Engineer: The target is a glutaredoxin family protein, with this sequence: MVNAMASLTLYGRAWCHLCDDMRTALAPLLAEYGAQLEVIDIDADPSLEARYNDWVPVLVHEGVELCHYHLDEARVRAALAGHHATPPR

The starting nanobody, numbered sequentially along its chain, is: QVQLQESGGGLVQAGGSLRLSCAASAAGLSIYLMGWYRQAPGKERAAAAAADDDGNTRAADSVKGRFTISRDNAKNTVYLQMNSLKPEDTAVYYCAAIVDYWVMRLYWGQGTQVTVSS

Predicted structure:
């Protein structure tokens, strides 16, 4: 079965309390919508660090920022609309 | 690879209790979220309860106060204590886990049937 899984991107860093909080809040939403989250460590890339250092965590979907610092659940739900977890066969 | 093994489902009378267990085996992986989801006949799969690796828990409003999730990180095992069961709790209960910090998505168990008779 081909599954069109929605994917969010979180620009964050290790040892980042706000980043950890955002990931924790996202986990049940990812499960509800059958989506995944890719976490990008901005400190592994100087250009990402320069761009995002003052804003982490930054949550992005399809190139569009949904929120930064704190999760905006309504924006995330709106971005993920139409994607739901598929039961195992 | 990640394998999730559910147990503890079955038939119970309304007002009764059941305890579900789910053990995860994951070579070299850490488990960041474990939870229970359920799918009643004719309905979409919905979250029942979840626990992260810091001890934070969530439960759906429909089961709040009746279901308690707990987690044993040493055994990679999550438990769902289900009390005051109602016929509307009848469903297949699926264990699910998020096992990768950098790519967070759910892995699913095979499911265990819970049937609550009136």
């Amino acid at each position: 079965m081909v599954n069109a899984m929605a994917s969010l991107t979180l620009y964050g860093r290790a040892w980042c309390h706000l980043c950890d909080d955002m990931r924790t809040a996202l986990a049940p939403l990812l499960a509800e919508y059958g989506a995944q989250l890719e976490v990008i460590d901005i400190d592994a890339d100087p250009s990402l660090e320069a761009r995002y250092n003052d804003w982490v965590p930054v949550l992005v979907h399809e190139g569009v920022e949904l929120c930064h610092y704190h999760l905006d659940e309504a924006r995330v739900r709106a971005a993920l609309a139409g994607h739901h977890a598929t039961p195992p066969r | 690879q990640v394998q999730l093994q559910e147990s503890g489902g079955g038939l119970v009378q309304a007002g009764g209790s059941l305890r579900l267990s789910c053990a995860a085996s994951a070579a070299g992986l850490s488990i960041y979220l474990m939870g229970w989801y359920r799918q009643a006949p004719g309905k979409e799969r919905a979250a029942a309860a979840a626990a992260d690796d810091d001890g934070n828990t969530r439960a759906a409003d429909s089961v709040k106060g009746r279901f308690t999730i707990s987690r044993d990180n040493a055994k990679n095992t999550v438990y769902l204590q289900m009390n005051s069961l109602k016929p509307e709790d009848t469903a297949v209960y699926y264990c699910a886990a998020i096992v990768d910090y950098w790519v967070m998505r759910l892995y699913w168990g095979q499911g265990t049937q819970v049937t609550v008779s009136s």

Analyst: All structures and binding effects here are computed, and only experiments could confirm them.

Engineer: The first step is W102F, in the binder's CDR3. What does it do?

Analyst: The starting design has no reliable placement on the target, so W102 has no known partners. The mutation is predicted to weaken binding. The placement stays uncertain, leaving the cost of the smaller ring unexplained.

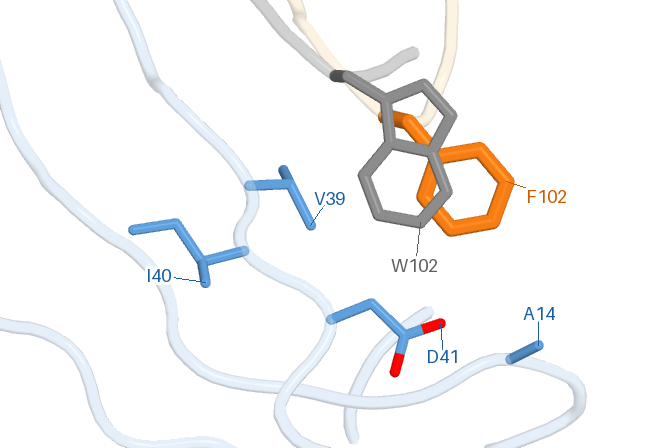
W102F beside target A14, V39, I40 and D41, with the old side chain gray, the new one orange and target residues blue. These views use one predicted model apiece and draw its polar contacts as dashes; the discussion ignores those that don't recur across predictions.

Engineer: What about R58V, in CDR2?

Analyst: R58 also has no contacts we can trust. Trading it for a small, nonpolar valine is expected to hurt binding. There is still no dependable model of the complex to say why.

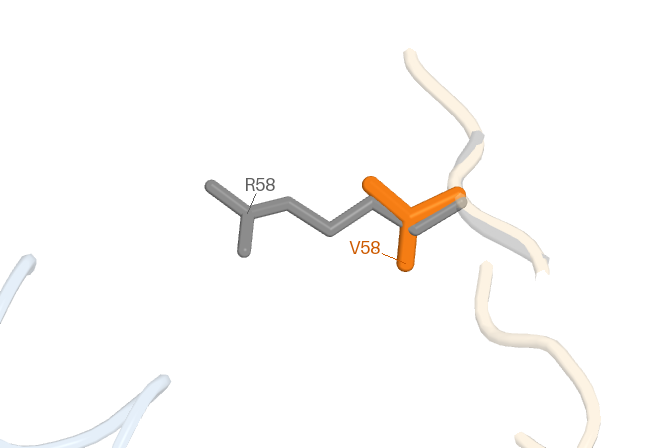
R58V, with the old binder overlaid on the new pose and no target residue close enough to draw.

Engineer: And R105Y, in CDR3?

Analyst: The partners of R105 are unknown at this point. The variant is predicted to bind worse. An aromatic ring replaces a positive charge, but the binder's position remains unresolved.

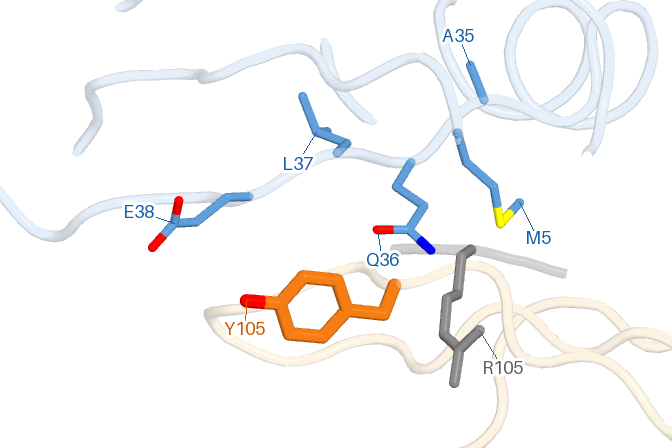
R105Y with target M5, A35, Q36, L37 and E38.

Engineer: Suppose that same arginine becomes proline, R105P.

Analyst: Again we begin without reliable contacts, and the variant is expected to be a weaker binder. Proline restricts the loop's backbone, though no settled pose links that to the result. The starting design remains the parent sequence.

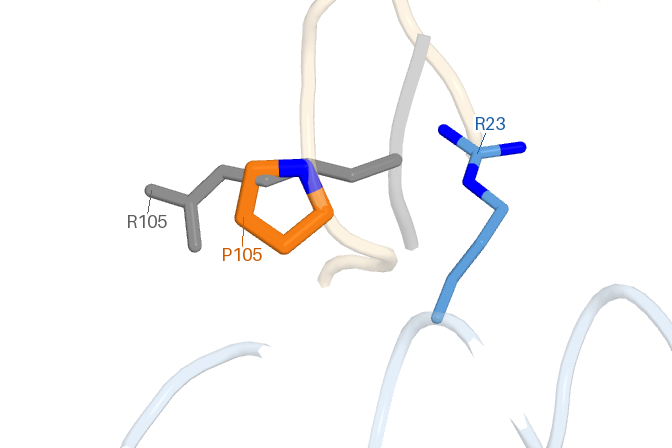
R105P near target R23, with the old binder overlaid on the new pose.

Engineer: How does S30R fare, in CDR1?

Analyst: S30 has no established partner. This mutation is predicted to improve binding greatly. A credible pose emerges, with R30 grazing T24 on a target helix and CDR3 lying against that helix and the neighboring strand. Arginine's long reach may help, although so light a contact hardly explains the whole gain. S30R joins the parent sequence.

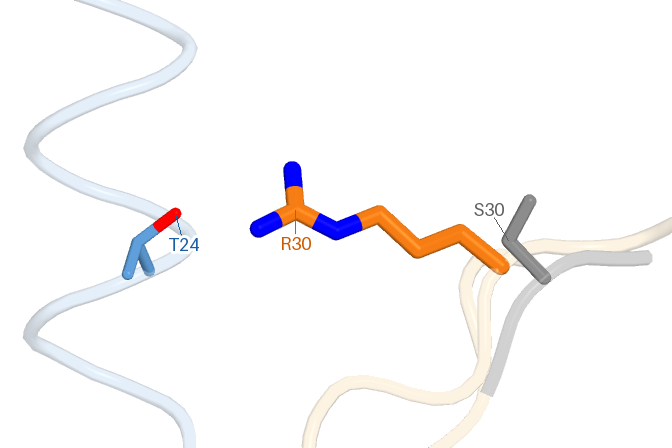
S30R near target T24, with the old binder overlaid on the new pose.

Engineer: What happens with V103I, in CDR3?

Analyst: V103 rests against Q36 on the target strand. The variant is predicted to bind better. I103 keeps that contact and also reaches target E38, while binder M104 loses touch with target A27. The extra carbon probably covers more of the nonpolar stems of the two strand side chains. We carry V103I forward.

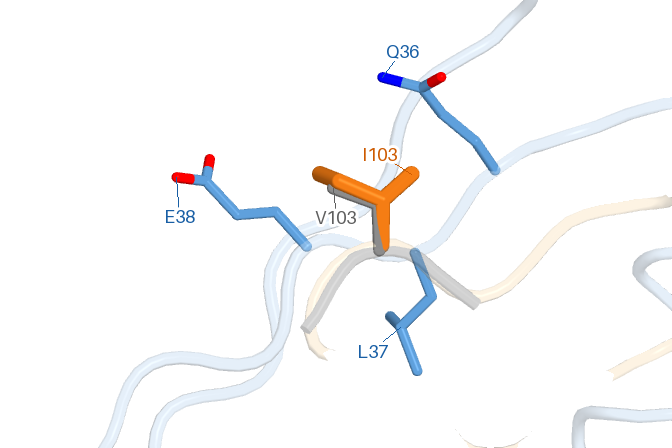
V103I with target Q36, L37 and E38.

Engineer: Further along CDR3, what does L106F do?

Analyst: L106 sits against A31 on the target helix. Phenylalanine is predicted to impair binding severely. The model can no longer place the binder reliably, perhaps because a broad, rigid ring is too bulky for that spot.

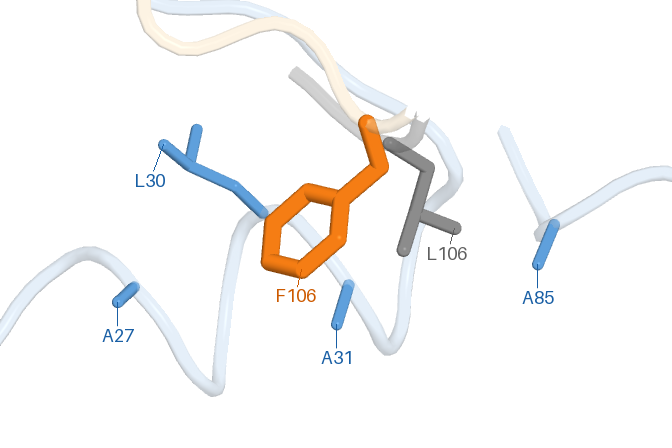
L106F with target A27, L30, A31 and A85.

Engineer: And M104S, in the same loop?

Analyst: M104 touches target R23, L30 and L37, and its backbone hydrogen-bonds to that of L37. The variant is expected to be a far weaker binder. Its pose becomes uncertain. Serine could make the same backbone bond, so the likely loss is the long, hydrophobic side chain filling the space between helix and strand.

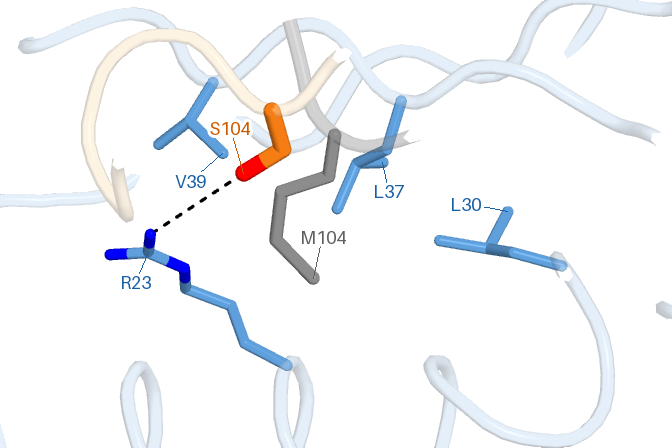
M104S with target R23, L30, L37 and V39.

Engineer: What about serine next door, I103S?

Analyst: I103 lies across target Q36 and E38. The mutation is predicted to weaken binding sharply. No dependable pose remains. Although both partners are polar, the order of isoleucine, then valine, then serine suggests that nonpolar bulk matters here. Branched side chains may also favor an extended loop shape.

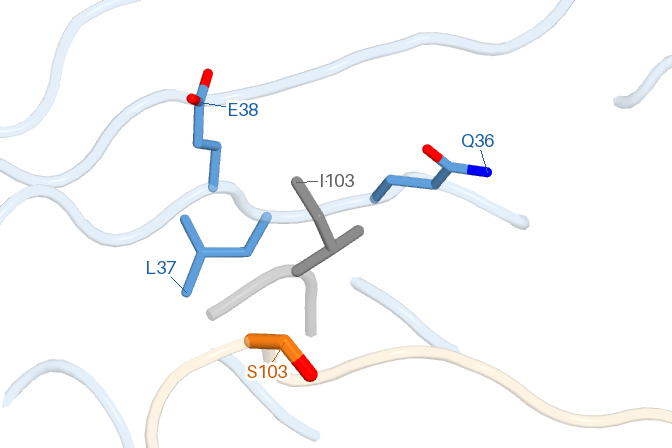
I103S with target Q36, L37 and E38.

Engineer: How about I98F, near the start of CDR3?

Analyst: I98 nestles against A27, L30 and A31 on the target helix. The variant is predicted to bind much worse. The placement turns unreliable. Alanines allow a close approach, and a larger ring may push the two surfaces apart.

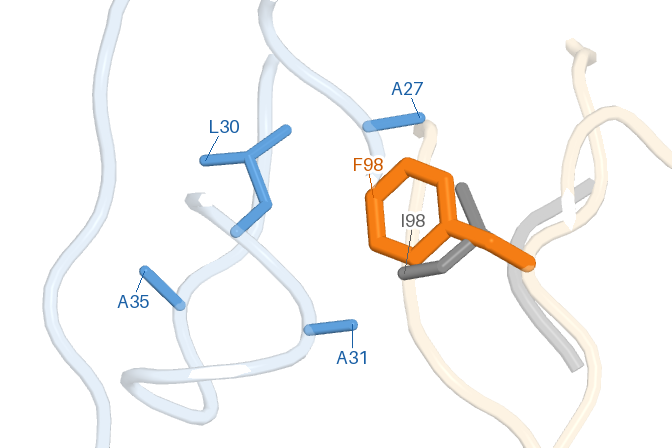
I98F with target A27, L30, A31 and A35.

Engineer: What if we introduce a charge with L106K?

Analyst: The leucine's partner is target A31. Lysine is expected to hurt binding. The binder adopts a different pose, where K106 forms a salt bridge with target D43 and a backbone-involving hydrogen bond with N53, but also presses against the like-charged R13. The charge probably suits the nonpolar patch at A31 poorly, and the new site does not compensate.

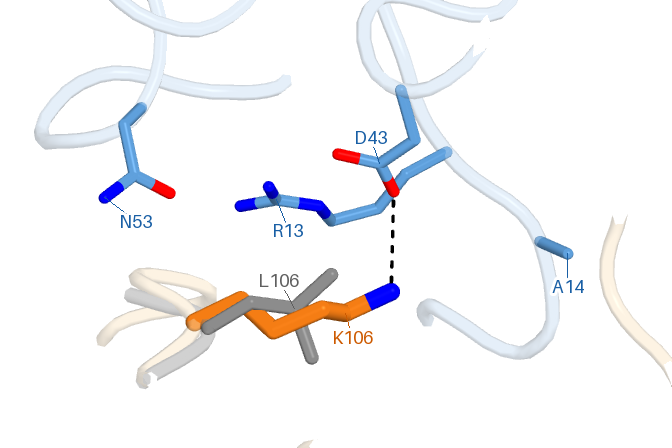
L106K with target R13, A14, D43 and N53, the old binder overlaid on the new pose.

Engineer: What does R105P do in the current parent sequence?

Analyst: R105 now leans on target Q36. Proline is predicted to impair binding greatly. The pose loses its definition. Proline removes the long side chain and constrains the backbone beside M104, and either could disturb the pairing with the target strand.

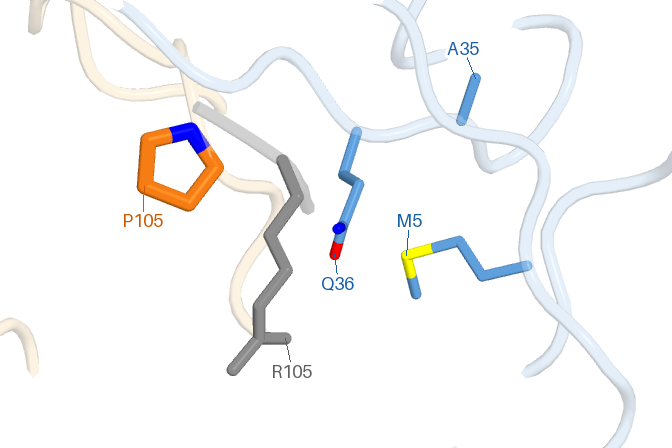
R105P with target M5, A35 and Q36, the variant overlaid on the earlier design's pose.

Engineer: Back in CDR1, what about Y32D?

Analyst: Y32 covers T24 and A27 on the target helix. This variant is expected to be a much weaker binder. It has no trustworthy placement. A short, charged aspartate probably cannot replace the ring's broad contact, and it is costly to shield from water.

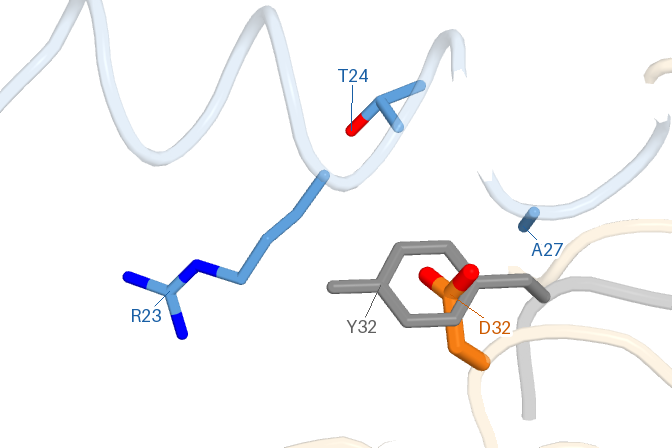
Y32D with target R23, T24 and A27.

Engineer: How does swapping leucine for its isomer, L106I, turn out?

Analyst: L106 again starts out against target A31. The swap is predicted to weaken binding greatly. I106 still touches A31, and binder M104 regains target A27, but binder W102 loses its backbone hydrogen bond with target V39. Branching closer to the backbone may shift the loop enough to loosen its pairing with the strand.

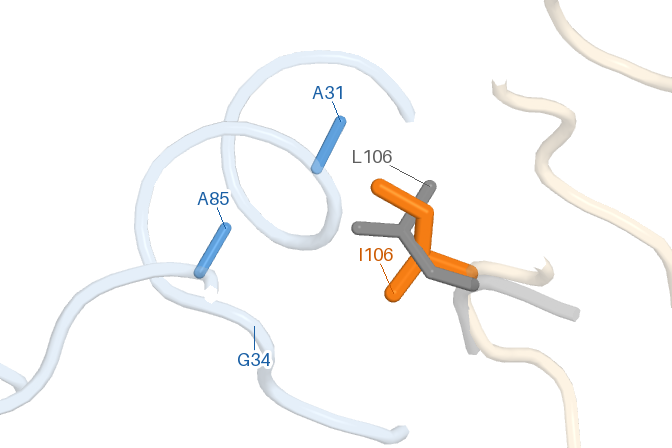
L106I with target A31, G34 and A85.

Engineer: And L33N, in CDR1?

Analyst: L33 only brushes target P28 and A31. With asparagine, the design is predicted to bind worse. The same light contacts persist, so they don't explain the drop. A polar amide may simply suit these nonpolar neighbors less well.

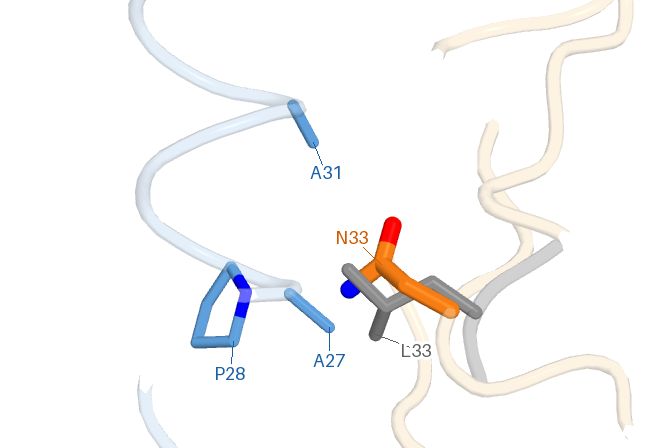
L33N with target A27, P28 and A31.

Engineer: What does asparagine do at position 30, R30N?

Analyst: R30 makes glancing contact with target T24. The mutation is expected to hurt binding considerably. N30 has no consistent partner, though binder W102 gains contacts with target V39 and D41. Since serine and asparagine both trail arginine, length or positive charge seems to matter here.

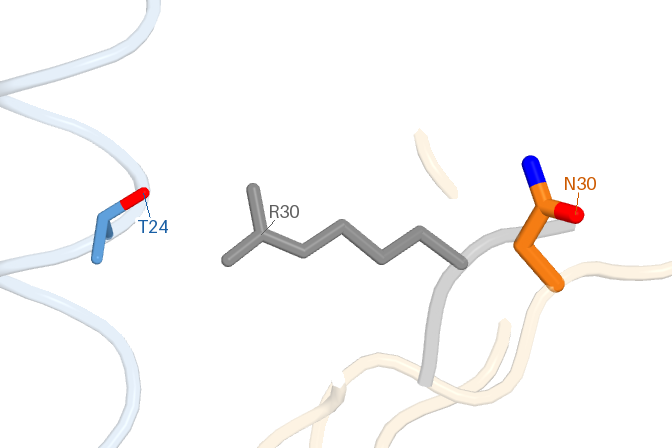
R30N with target T24.

Engineer: What about Y101S, in CDR3?

Analyst: Y101 just skims target V39. Serine is predicted to strengthen binding greatly. S101 skims V39 too, and binder I98 loses its contact with target L30, so the contacts offer no explanation. Possibly, shedding a large ring that contributes little lets the loop settle more comfortably. Y101S enters the parent sequence.

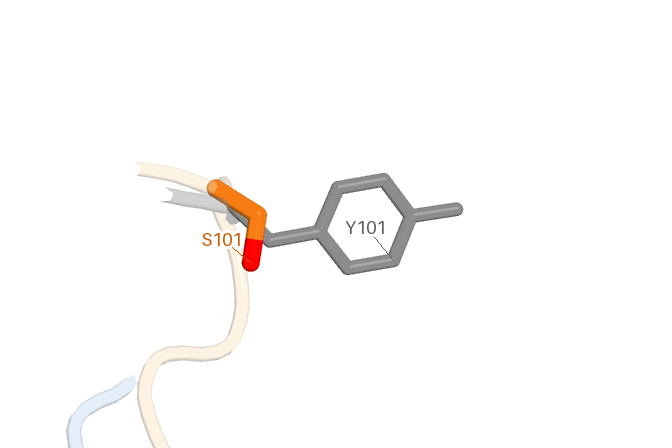
Y101S, with no target residue close enough to draw.

Engineer: What happens if we remove a side chain altogether, with L33G?

Analyst: L33 still lightly touches target P28 and A31. The variant is predicted to bind far worse. G33 holds no lasting contact, and the pose shifts. With asparagine also falling short, leucine may both cover the helix and support the surrounding loops, a role that flexible glycine would fill especially poorly.

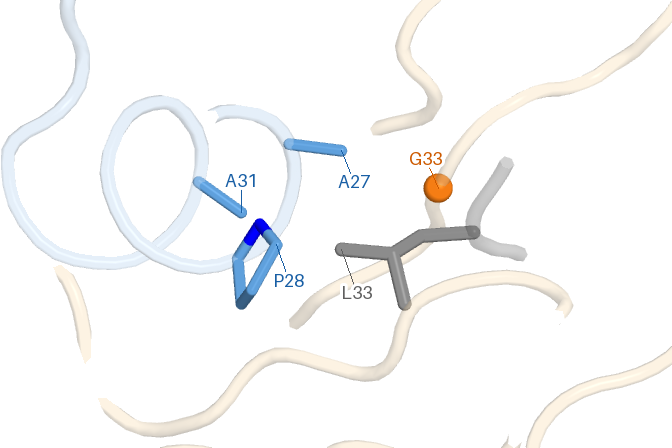
L33G with target A27, P28 and A31.

Engineer: How does L106F fare with S101 in place?

Analyst: L106 continues to rest on target A31. Once more, phenylalanine is predicted to impair binding severely. The pose again becomes unreliable. Alongside the lysine and isoleucine results, this suggests a site that needs both leucine's nonpolar character and its particular shape.

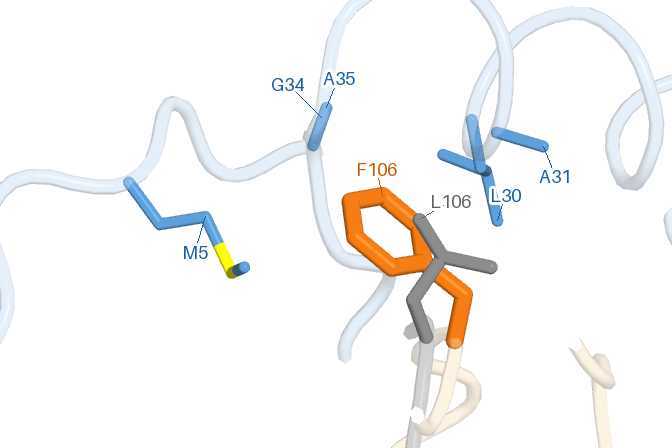
L106F with target M5, L30, A31, G34 and A35.

Engineer: Which design comes out best overall?

Analyst: The one carrying S30R, V103I and Y101S. It has a confidently modelled interface and is predicted to bind far better than the starting design. Its sequence is: QVQLQESGGGLVQAGGSLRLSCAASAAGLRIYLMGWYRQAPGKERAAAAAADDDGNTRAADSVKGRFTISRDNAKNTVYLQMNSLKPEDTAVYYCAAIVDSWIMRLYWGQGTQVTVSS

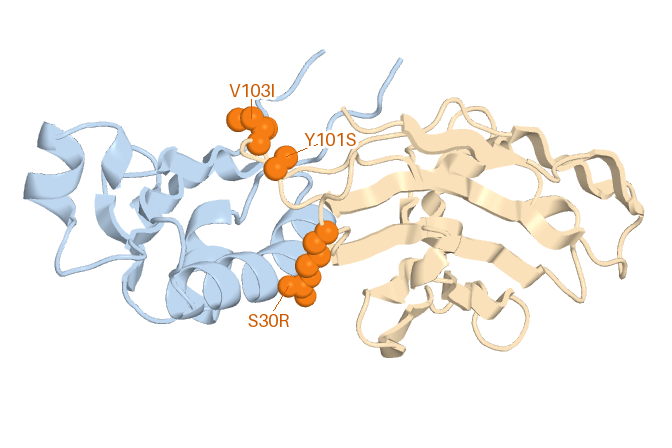
The whole final complex, with the target pale blue, the binder pale orange and side chains that differ from the start as orange spheres.

Engineer: So what does this target want from a binder?

Analyst: The predictions favor a binder that covers the target helix from R23 to A31 and pairs with the strand from Q36 to V39. In CDR3, the backbones of W102 and M104 hydrogen-bond to target V39 and L37. The long, hydrophobic M104 side chain reaches target R23, L30, L37 and V39. Nonpolar I103 lies over target Q36 and E38, while R105 meets target M5 and Q36.

Along the helix, the models favor closely fitting aliphatic side chains, with binder I98 on target A27 and A31, binder L106 on A31, and leucine kept at binder position 33. The binder's aromatic Y32 covers target R23, T24 and A27. Polar contacts complete the site: binder R30 hydrogen-bonds to target T24, and binder D100 forms a salt bridge with target R23, though no mutation tests D100. At binder position 101, small serine is preferred to tyrosine.

The predictions argue against phenylalanine at binder positions 98 and 106, isoleucine or lysine at 106, and proline at 105. They also disfavor short polar replacements at 30, 32, 33, 103 and 104, and glycine at 33. Even a chemically similar residue can carry a large predicted cost, apparently when its shape disturbs the backbone pairing with the target strand.